User: What is the target, and where is its site?

Expert: It is an inner membrane ABC transporter ATP-binding protein from Enterobacteriaceae, possibly just one domain. The site spans several strands and neighbouring helices and loops, mostly in the sequence's latter half.

User: The binder is a 63-residue minibinder, and these are the starting sequences.

Target: MSQTPLIKSGLLKEIICKALPLPVDDKSLSEVLHQVGLGKLAARIHDHDRWGDILSSGEKQRIALARLILRRPKWIFLDETTSHLEEQEAIRLLRLVREKLPTSGVIMVTHQPGVWNLADDICDISTVL

Binder: NNSAAEILFFFFNFKEALKEEPEAEIKEAIKKGLEFLKERFGITEEQLEKLVDKVIEKIKEKQ

This is the structural model for those sequences.
């Protein structure tokens, strides 16, 4: 309750890199931000602001993908993680994830048909209901 | 939900994971990762288990 204003403000680098297993230097963070289409934020990684209020839903989705690239998890589960992005951009970003994390297993829930062409296989969840 | 969602699978190196870890551990990891489906689609634990088994089967077929 009293922590709500502190949670809504913060240093951008700390917000993006929260709970990552290894420290991330500024160059690596800047490079990933450029790769996910957030190059304008690369110059602001040391800024304090109300980032939760400033960032669009699409920008937040790009940050989530940047975190995946930096975290390098073995298993990746995506729930509509590109739903606020244009379809061509969603395709580009998911290809980027595949390129950067070639050793990770990915399972994604999406209704964006253009993204389905990236899959090795597709499962219609309705077959379980 | 105005439509059935589809699960999109990228099976990069799942084959190597199957060699390195017991299938039960892989199944548990996938089940935990898909647990959000219970609230999102109102599925039961039993339905989630069936979906996870289907995902494992598809991973094995693609290897």
């Amino acid at each position: 309750m009293s922590q709500t204003p502190l949670i809504k403000s913060g240093l951008l680098k700390e917000i993006i890199c929260k709970a990552l297993p290894l420290p991330v230097d500024d160059k690596s963070l800047s490079e990933v931000l450029h790769q996910v289409g957030l190059g304008k934020l690369a110059a602001r990684i040391h800024d304090h602001d109300r980032w939760g209020d400033i960032l669009s839903s699409g920008e937040k989705q790009r940050i989530a993908l940047a975190r995946l690239i930096l975290r390098r998890p073995k298993w990746i589960f995506l729930d509509e993680t590109t739903s606020h992005l244009e379809e061509q951009e969603a395709i580009r970003l998911l290809r980027l994830v595949r390129e950067k994390l070639p050793t990770s297993g990915v399972i994604m829930v999406t209704h964006q048909p253009g993204v389905w062409n990236l899959a090795d296989d597709i499962c219609d969840i309705s077959t379980v209901l | 939900n105005n439509s059935a969602a589809e699960i999109l699978f990228f099976f990069f190196n799942f084959k190597e994971a199957l060699k390195e870890e017991p299938e039960a551990e892989i199944k548990e990891a996938i089940k935990k990762g898909l647990e959000f489906l219970k609230e999102r689609f109102g599925i039961t634990e039993e339905q989630l288990e069936k979906l996870v088994d289907k995902v494992i089967e598809k991973i094995k077929e693609k290897q």

How does it sit?

Expert: Its single strand pairs with target strands, and its helices lie against nearby side chains. All structures and binding outcomes here are computed predictions, not measurements. Each mutant adds swaps to the best binder so far, the incumbent, and is compared with it.

User: What does Ala5Asp + Leu34Ile + Phe36Leu + Lys54Arg do?

Expert: Predicted affinity decreases, so the starting design stays. In the binder's second helix, Ile34 adds contact with target Ile107, but Leu36 loses the phenyl ring's contacts with target Asp79 and Val109. In the third helix, Arg54 drops a hydrogen bond to target Thr127, while Asp5 on the strand only grazes the target. The lost contacts may outweigh the new ones.

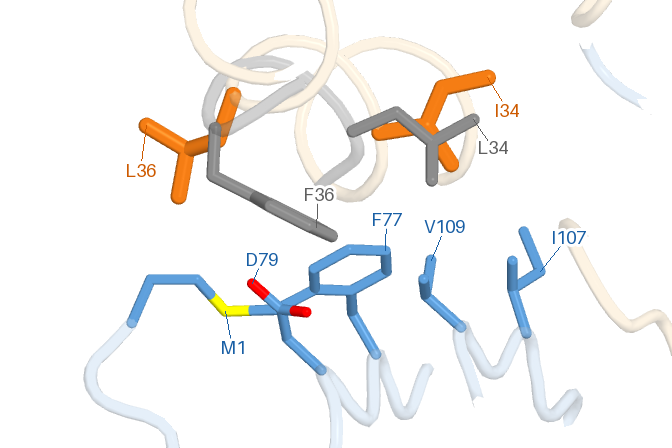
Phe36Leu and Leu34Ile near target Phe77, Asp79, Ile107 and Val109, with old side chains gray, new ones orange and target residues blue. These views use one predicted model apiece and draw its polar contacts as dashes; the description keeps to bonds found in a majority of the models.

User: And Glu21Phe + Leu51Asp?

Expert: The predicted loss is large, and the mutant cannot be placed reliably. The binder's loop residue Glu21 had a salt bridge to target Lys74, and its third-helix Leu51 lay against target Ile125 and Val128. Removing a charge pair and putting a carboxylate beside hydrocarbon could both hurt.

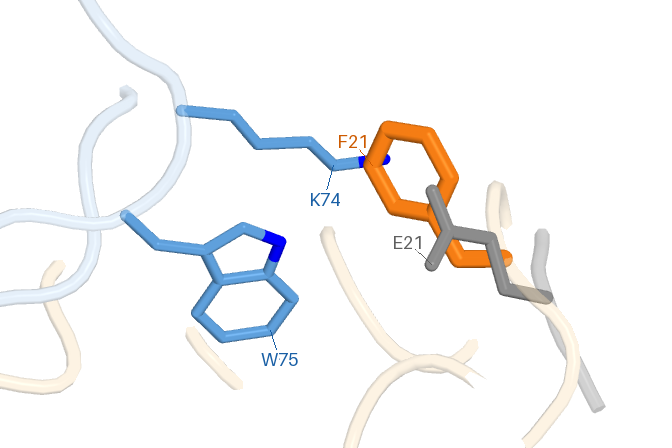
Glu21Phe near target Lys74 and Trp75, with the mutant laid onto the earlier pose.

User: What about Glu6Arg + Phe9Pro in the strand?

Expert: Predicted affinity is about level, leaving the incumbent in place. Arg6 removes a like-charge pairing with target Asp124. Proline lacks a backbone NH, and position 9 trades its hydrogen bonds with target Asp120 and Asp121 for one with target Met108. The strand seems to rearrange without net benefit.

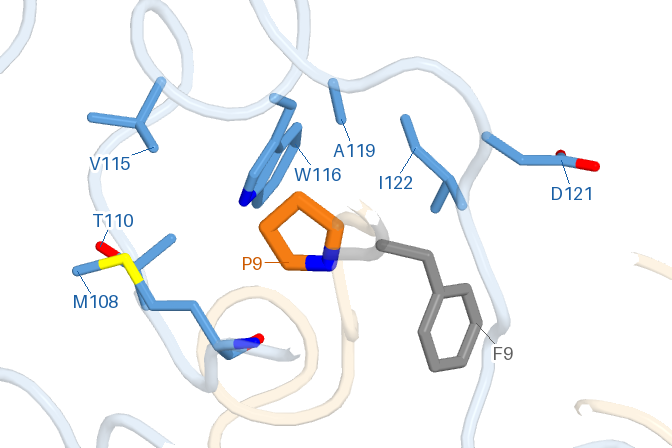
Phe9Pro among target Met108, Thr110, Trp116 and Asp121.

User: How does Glu6Val + Ile7Ala + Ile43Met + Lys54Met fare?

Expert: Predicted affinity increases, making this the incumbent. Val6 removes the acid beside target Asp124, still touches target Trp116 and gains a backbone hydrogen bond with target Thr110. Ala7 gives up side-chain packing but stays paired with target Cys123. The binder's Met43, in a loop, and Met54 keep contact with target Leu129 and Cys123 respectively. Better strand pairing may help, though no swap is isolated.

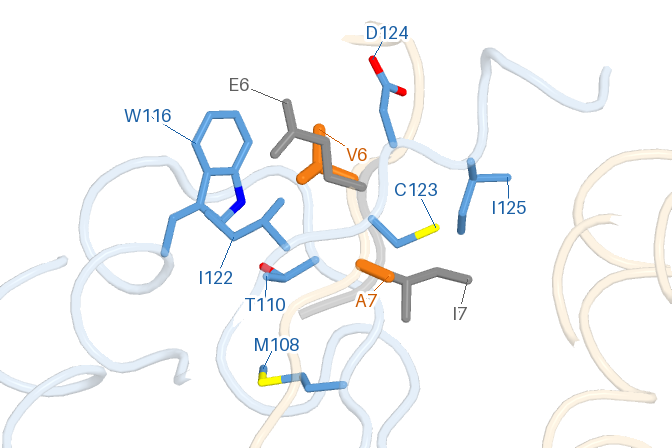
Glu6Val and Ile7Ala near target Thr110, Trp116, Cys123 and Asp124.

User: What happens with Leu8His + Leu51Pro + Lys58Leu?

Expert: Predicted affinity decreases sharply and the pose moves, so the mutant is dropped. His8 lacks leucine's backbone pairing with target Met108, and Leu58 loses the salt bridge to target Asp121. Pro51 still touches target Val128, but proline probably distorts the binder's third helix.

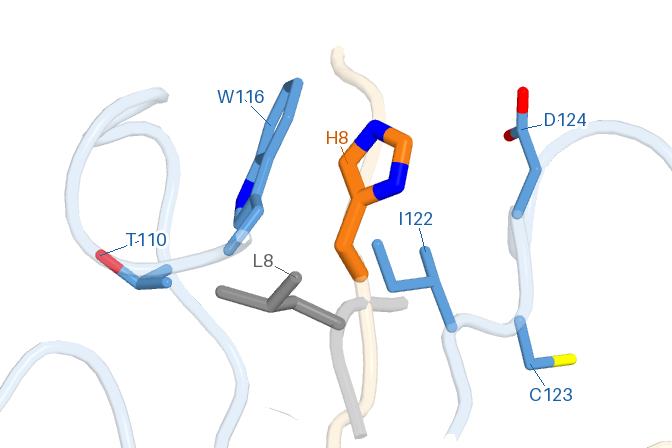
Leu8His near target Trp116, Ile122 and Asp124, with the old binder laid onto the new pose.

User: And Phe10Tyr + Phe12Gln + Lys58Tyr?

Expert: That brings a predicted loss, and the incumbent stays. In the loop after the binder's strand, Tyr10 keeps its backbone bond to target Val106 but loses packing against target Arg98, Val106 and Leu118, perhaps because the hydroxyl fits poorly. Gln12 loses an already faint contact. Tyr58 touches target Asp121 without a charge to pair with it.

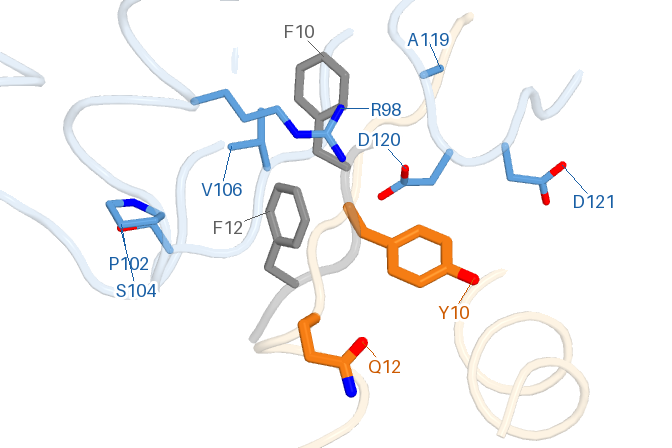
Phe10Tyr and Phe12Gln near target Arg98, Pro102, Val106 and Asp120.

User: What does Phe10Pro + Met54Gln + Lys62Asn give?

Expert: Predicted affinity decreases, so none carries forward. Pro10 loses the backbone bond to target Val106, and the binder's Phe11 moves toward that residue instead. Gln54 exchanges contact with target Cys123 for a hydrogen bond to target Thr127. Near the binder's end, Asn62 hydrogen-bonds to target Asp121 in place of lysine's bond to Asp120. Any of these changes could contribute.

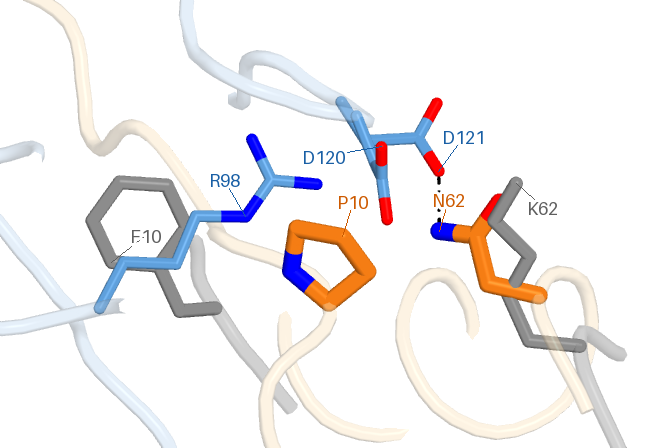
Phe10Pro and Lys62Asn near target Arg98, Asp120 and Asp121, with the old binder laid onto the new pose.

User: How about Ala5Lys + Phe11Pro + Ala17Arg?

Expert: A predicted gain makes this the incumbent. Lys5 pairs its backbone with target Thr110 and lays its long side chain against target Trp116 and Ile122. Pro11 leaves target Asp120 and Asp121 for Thr103 through Gly105. In the binder's first helix, Arg17 exchanges contact with target Trp75 for a hydrogen bond to the target's Thr103 backbone.

The strand also appears to slide by one residue, with binder Phe9 taking Phe10's place against target Arg98, Val106 and Leu118. This new register may underlie the improvement.

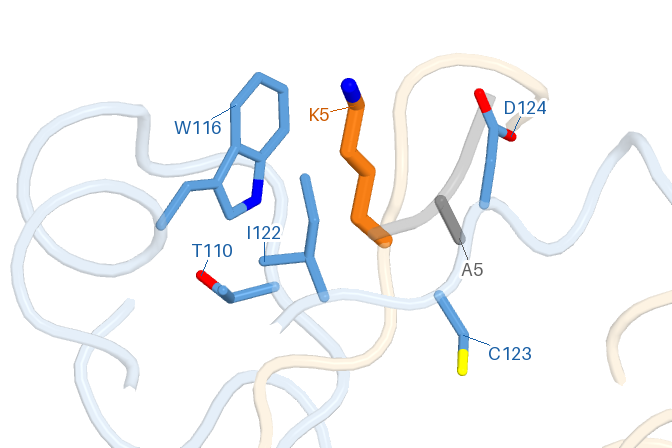
Ala5Lys near target Thr110, Trp116 and Ile122, with the old binder laid onto the new pose.

User: And Phe12Lys + Ala29Thr?

Expert: Predicted affinity increases, and both swaps carry forward. Lys12 keeps phenylalanine's backbone bond and contact with target Pro102, so the ring seems dispensable. In the second helix, Thr29 rests against target Trp75, which alanine only brushed. That fuller fit is a plausible contributor.

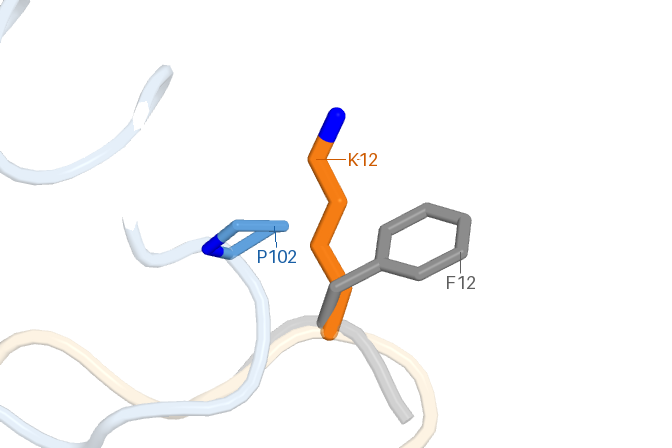
Phe12Lys beside target Pro102.

User: What comes of Val6Leu + Phe41Leu?

Expert: Predicted affinity hardly moves, and the incumbent stays. Leu6 keeps its backbone bond to target Cys123 and extends to target Ile107 and Val109. In the second helix, Leu41 loses target Val109 but retains Ile125. One hydrophobic side chain may fill the space the other vacates.

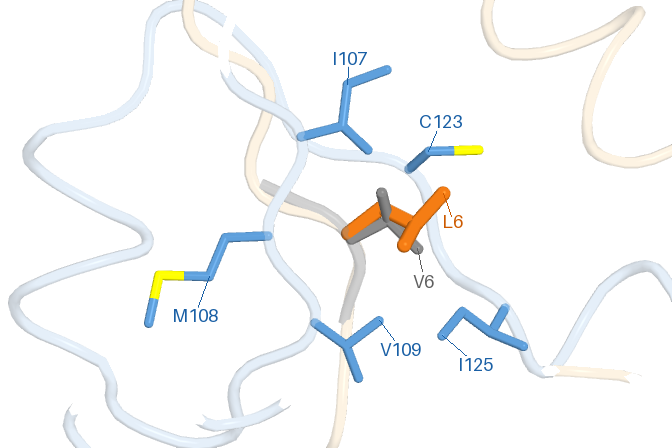
Val6Leu among target Ile107, Val109, Cys123 and Ile125.

User: What about Phe9Trp + Phe36Met + Lys58Gln?

Expert: The result is a predicted loss, so the mutant is set aside. Trp9 reaches further, adding target Leu94 and Met108 and a hydrogen bond to the target's Leu118 backbone. However, Met36 loses target Val109, and Gln58 replaces the salt bridge to target Asp121 with neutral hydrogen bonding. These costs may mask any benefit from tryptophan.

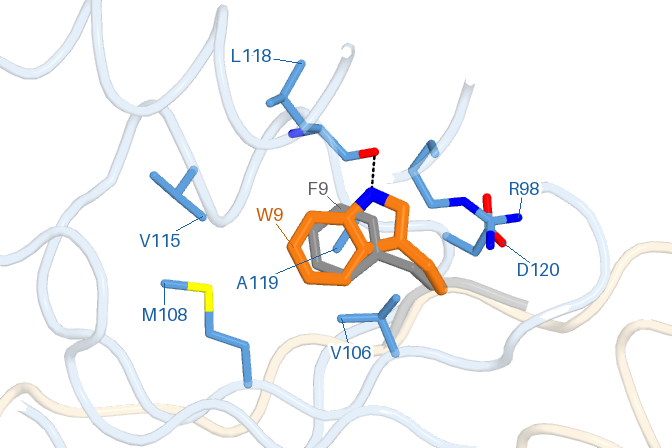
Phe9Trp among target Arg98, Val106, Met108 and Leu118.

User: And Gly33Ala + Leu34Lys in the second helix?

Expert: Predicted affinity decreases steeply, and the incumbent holds. Ala33 meets target Phe77, which glycine only grazed, but Lys34 loses leucine's contacts with target Phe77 and Ile107. The binder's Ile26 and Ile30 also leave target Trp75. A charge probably suits this hydrophobic face poorly, and the added methyl may displace the helix.

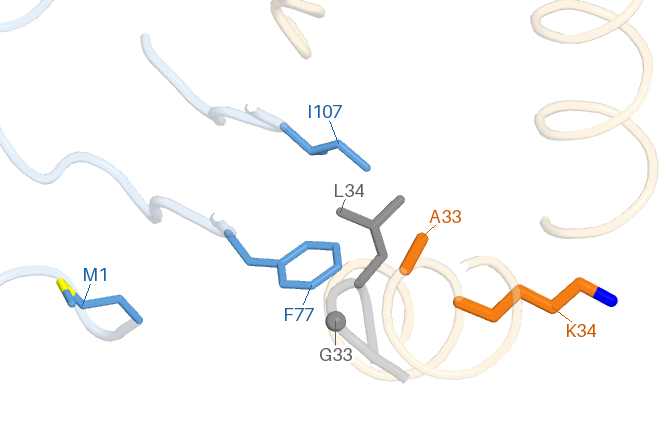
Gly33Ala and Leu34Lys near target Phe77 and Ile107.

User: How does Leu8Met + Phe10His compare?

Expert: Predicted affinity is essentially unchanged, so neither swap is kept. Met8 preserves backbone pairing with target Asp120 and Asp121 but loses target Ile107. His10 adds hydrogen bonds to target Arg98 and Asp121, which may offset the lost packing.

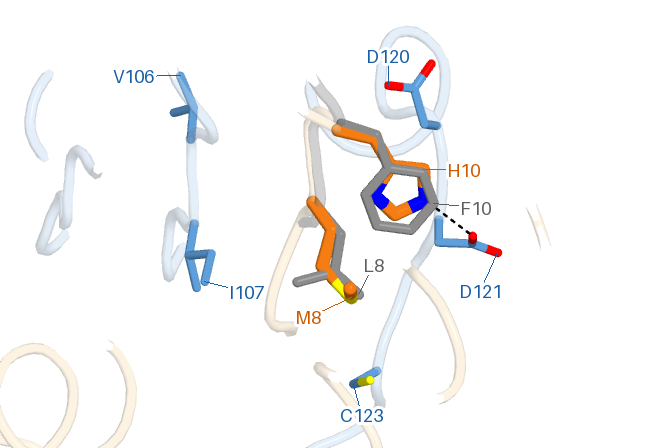
Leu8Met and Phe10His near target Ile107, Asp120 and Asp121.

User: What does Val6Ala + Ala7Glu + Gly33Asp + Phe41Met do?

Expert: It gives a large predicted loss and is dropped. Ala6 and Glu7 keep their strand pairing, and Glu7 adds a hydrogen bond to target Trp116. Met41 leaves target Val109 and Ile125 for Phe77. Asp33 bonds to the target backbone at Lys74 and Trp75, while binder Ile26 and Thr29 lose target Trp75. The new polar bonds apparently cannot repay the disturbed helix packing.

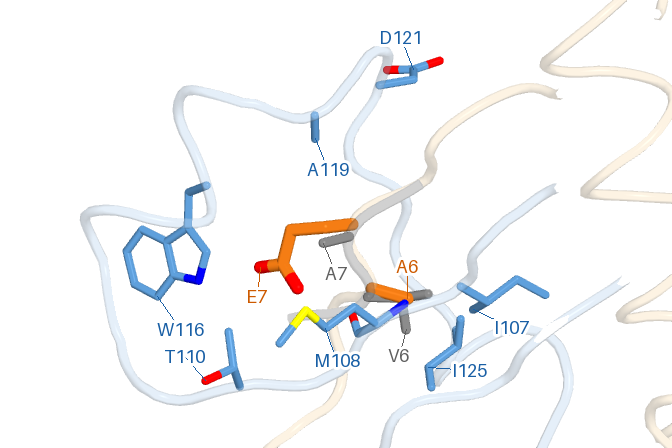
Ala7Glu and Val6Ala near target Met108, Trp116 and Ile125.

User: And Val6Thr + Leu34Tyr?

Expert: Predicted affinity decreases, leaving the incumbent unchanged. Thr6 stays paired with target Cys123 but loses target Ile125, and Tyr34 keeps target Ile107 but loses Phe77. Both bring hydroxyls to hydrophobic surfaces, which may weaken the fit.

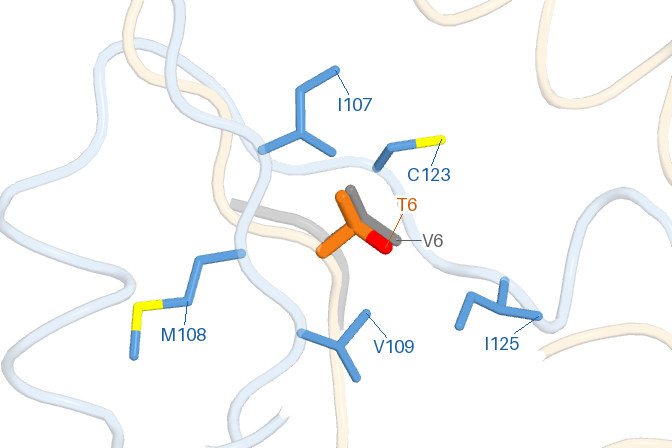
Val6Thr near target Val109, Cys123 and Ile125.

User: What about Phe10Pro alone?

Expert: Predicted affinity increases, and this becomes the incumbent. Pro10 touches target Asp120 but gives up phenylalanine's backbone bond to it and the contact with target Asp121, so local contacts do not explain the gain. Proline may stiffen the loop in a useful shape. The earlier mutant containing this swap had other changes too, and preceded the register shift, when position 10 still paired with target Val106.

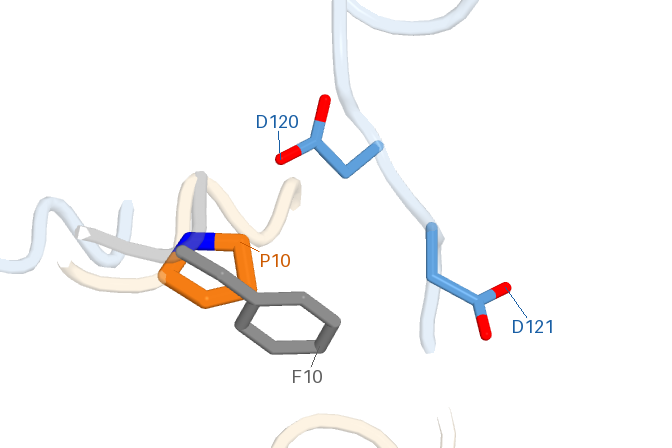
Phe10Pro beside target Asp120 and Asp121.

User: How does Lys5Ala + Pro11Phe + Thr29Ala fare?

Expert: These reversions cause a large predicted loss and are discarded. Ala5 keeps its backbone bond but loses target Ile122, and Ala29 only skims target Trp75 and Phe77. Phe11 touches the same target residues as proline, so any cost there may lie in loop shape. The swaps' separate shares are unknown.

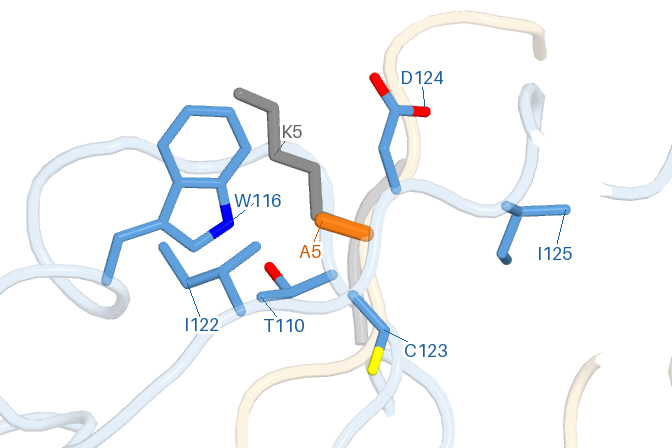
Lys5Ala near target Thr110, Trp116 and Ile122.

User: And Phe14Tyr + Leu37Val?

Expert: Predicted affinity stays about the same, as does the incumbent. In the first helix, Tyr14 preserves the aromatic contact with target Trp75. In the second, the shorter Val37 scarcely reaches target Val109, suggesting that leucine's contact there is not decisive.

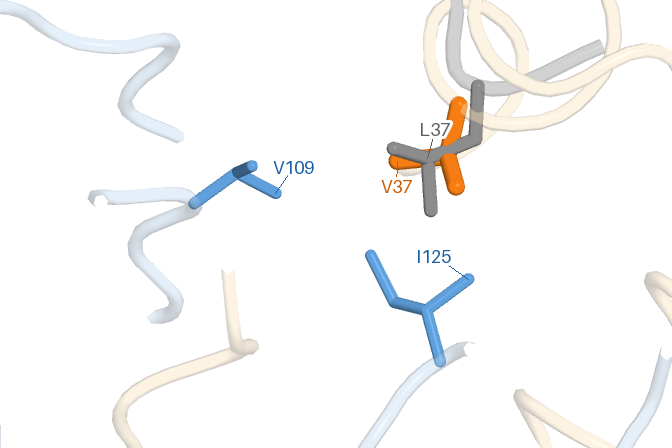
Leu37Val near target Val109 and Ile125.

User: Which design is best overall?

Expert: The incumbent reached with Phe10Pro alone, whose modelled interface is confident and whose predicted affinity is far above the start. It carries Ala5Lys + Glu6Val + Ile7Ala + Phe10Pro + Phe11Pro + Phe12Lys + Ala17Arg + Ala29Thr + Ile43Met + Lys54Met.

Final binder: NNSAKVALFPPKNFKERLKEEPEAEIKETIKKGLEFLKERFGMTEEQLEKLVDMVIEKIKEKQ

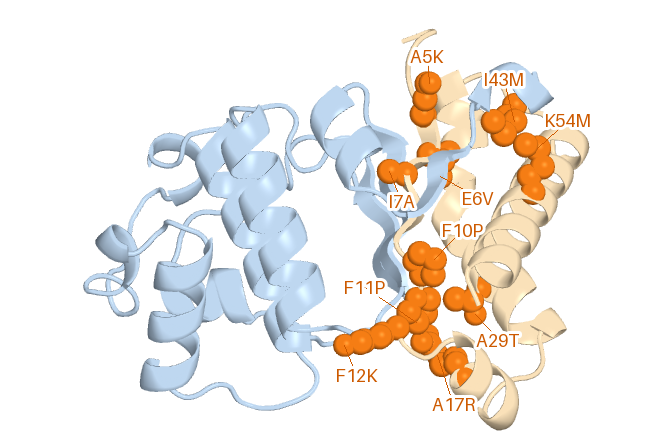
The whole final complex, with the target pale blue, the binder pale orange and side chains that differ from the start as orange spheres.

User: What does this target want from a binder?

Expert: The predictions favor a strand, binder positions 5 to 9, whose backbone pairs with target Val106, Met108 and Thr110 on one side and Asp120, Asp121 and Cys123 on the other. They favor a long side chain at 5 against target Trp116 and Ile122, an aliphatic one at 6, and an aromatic at 9 near target Val106 and Leu118. In this register, prolines suit binder positions 10 and 11.

On the second helix, they favor binder Ile26, Thr29, Ile30 and Leu34 over target Trp75, Phe77 and Ile107, with glycine at 33 and phenylalanines at 36 and 41 against target Val109. On the third, they favor binder Leu51 against target Val128 and Lys58 opposite target Asp121.

Most evidence comes from combined swaps, but the predictions argue against charged or hydroxyl-bearing side chains at binder position 34, aspartate or proline at 51, added bulk at 33, losing the ring at 36 or the positive charge at 58, and trading hydrophobic packing for extra hydrogen bonds.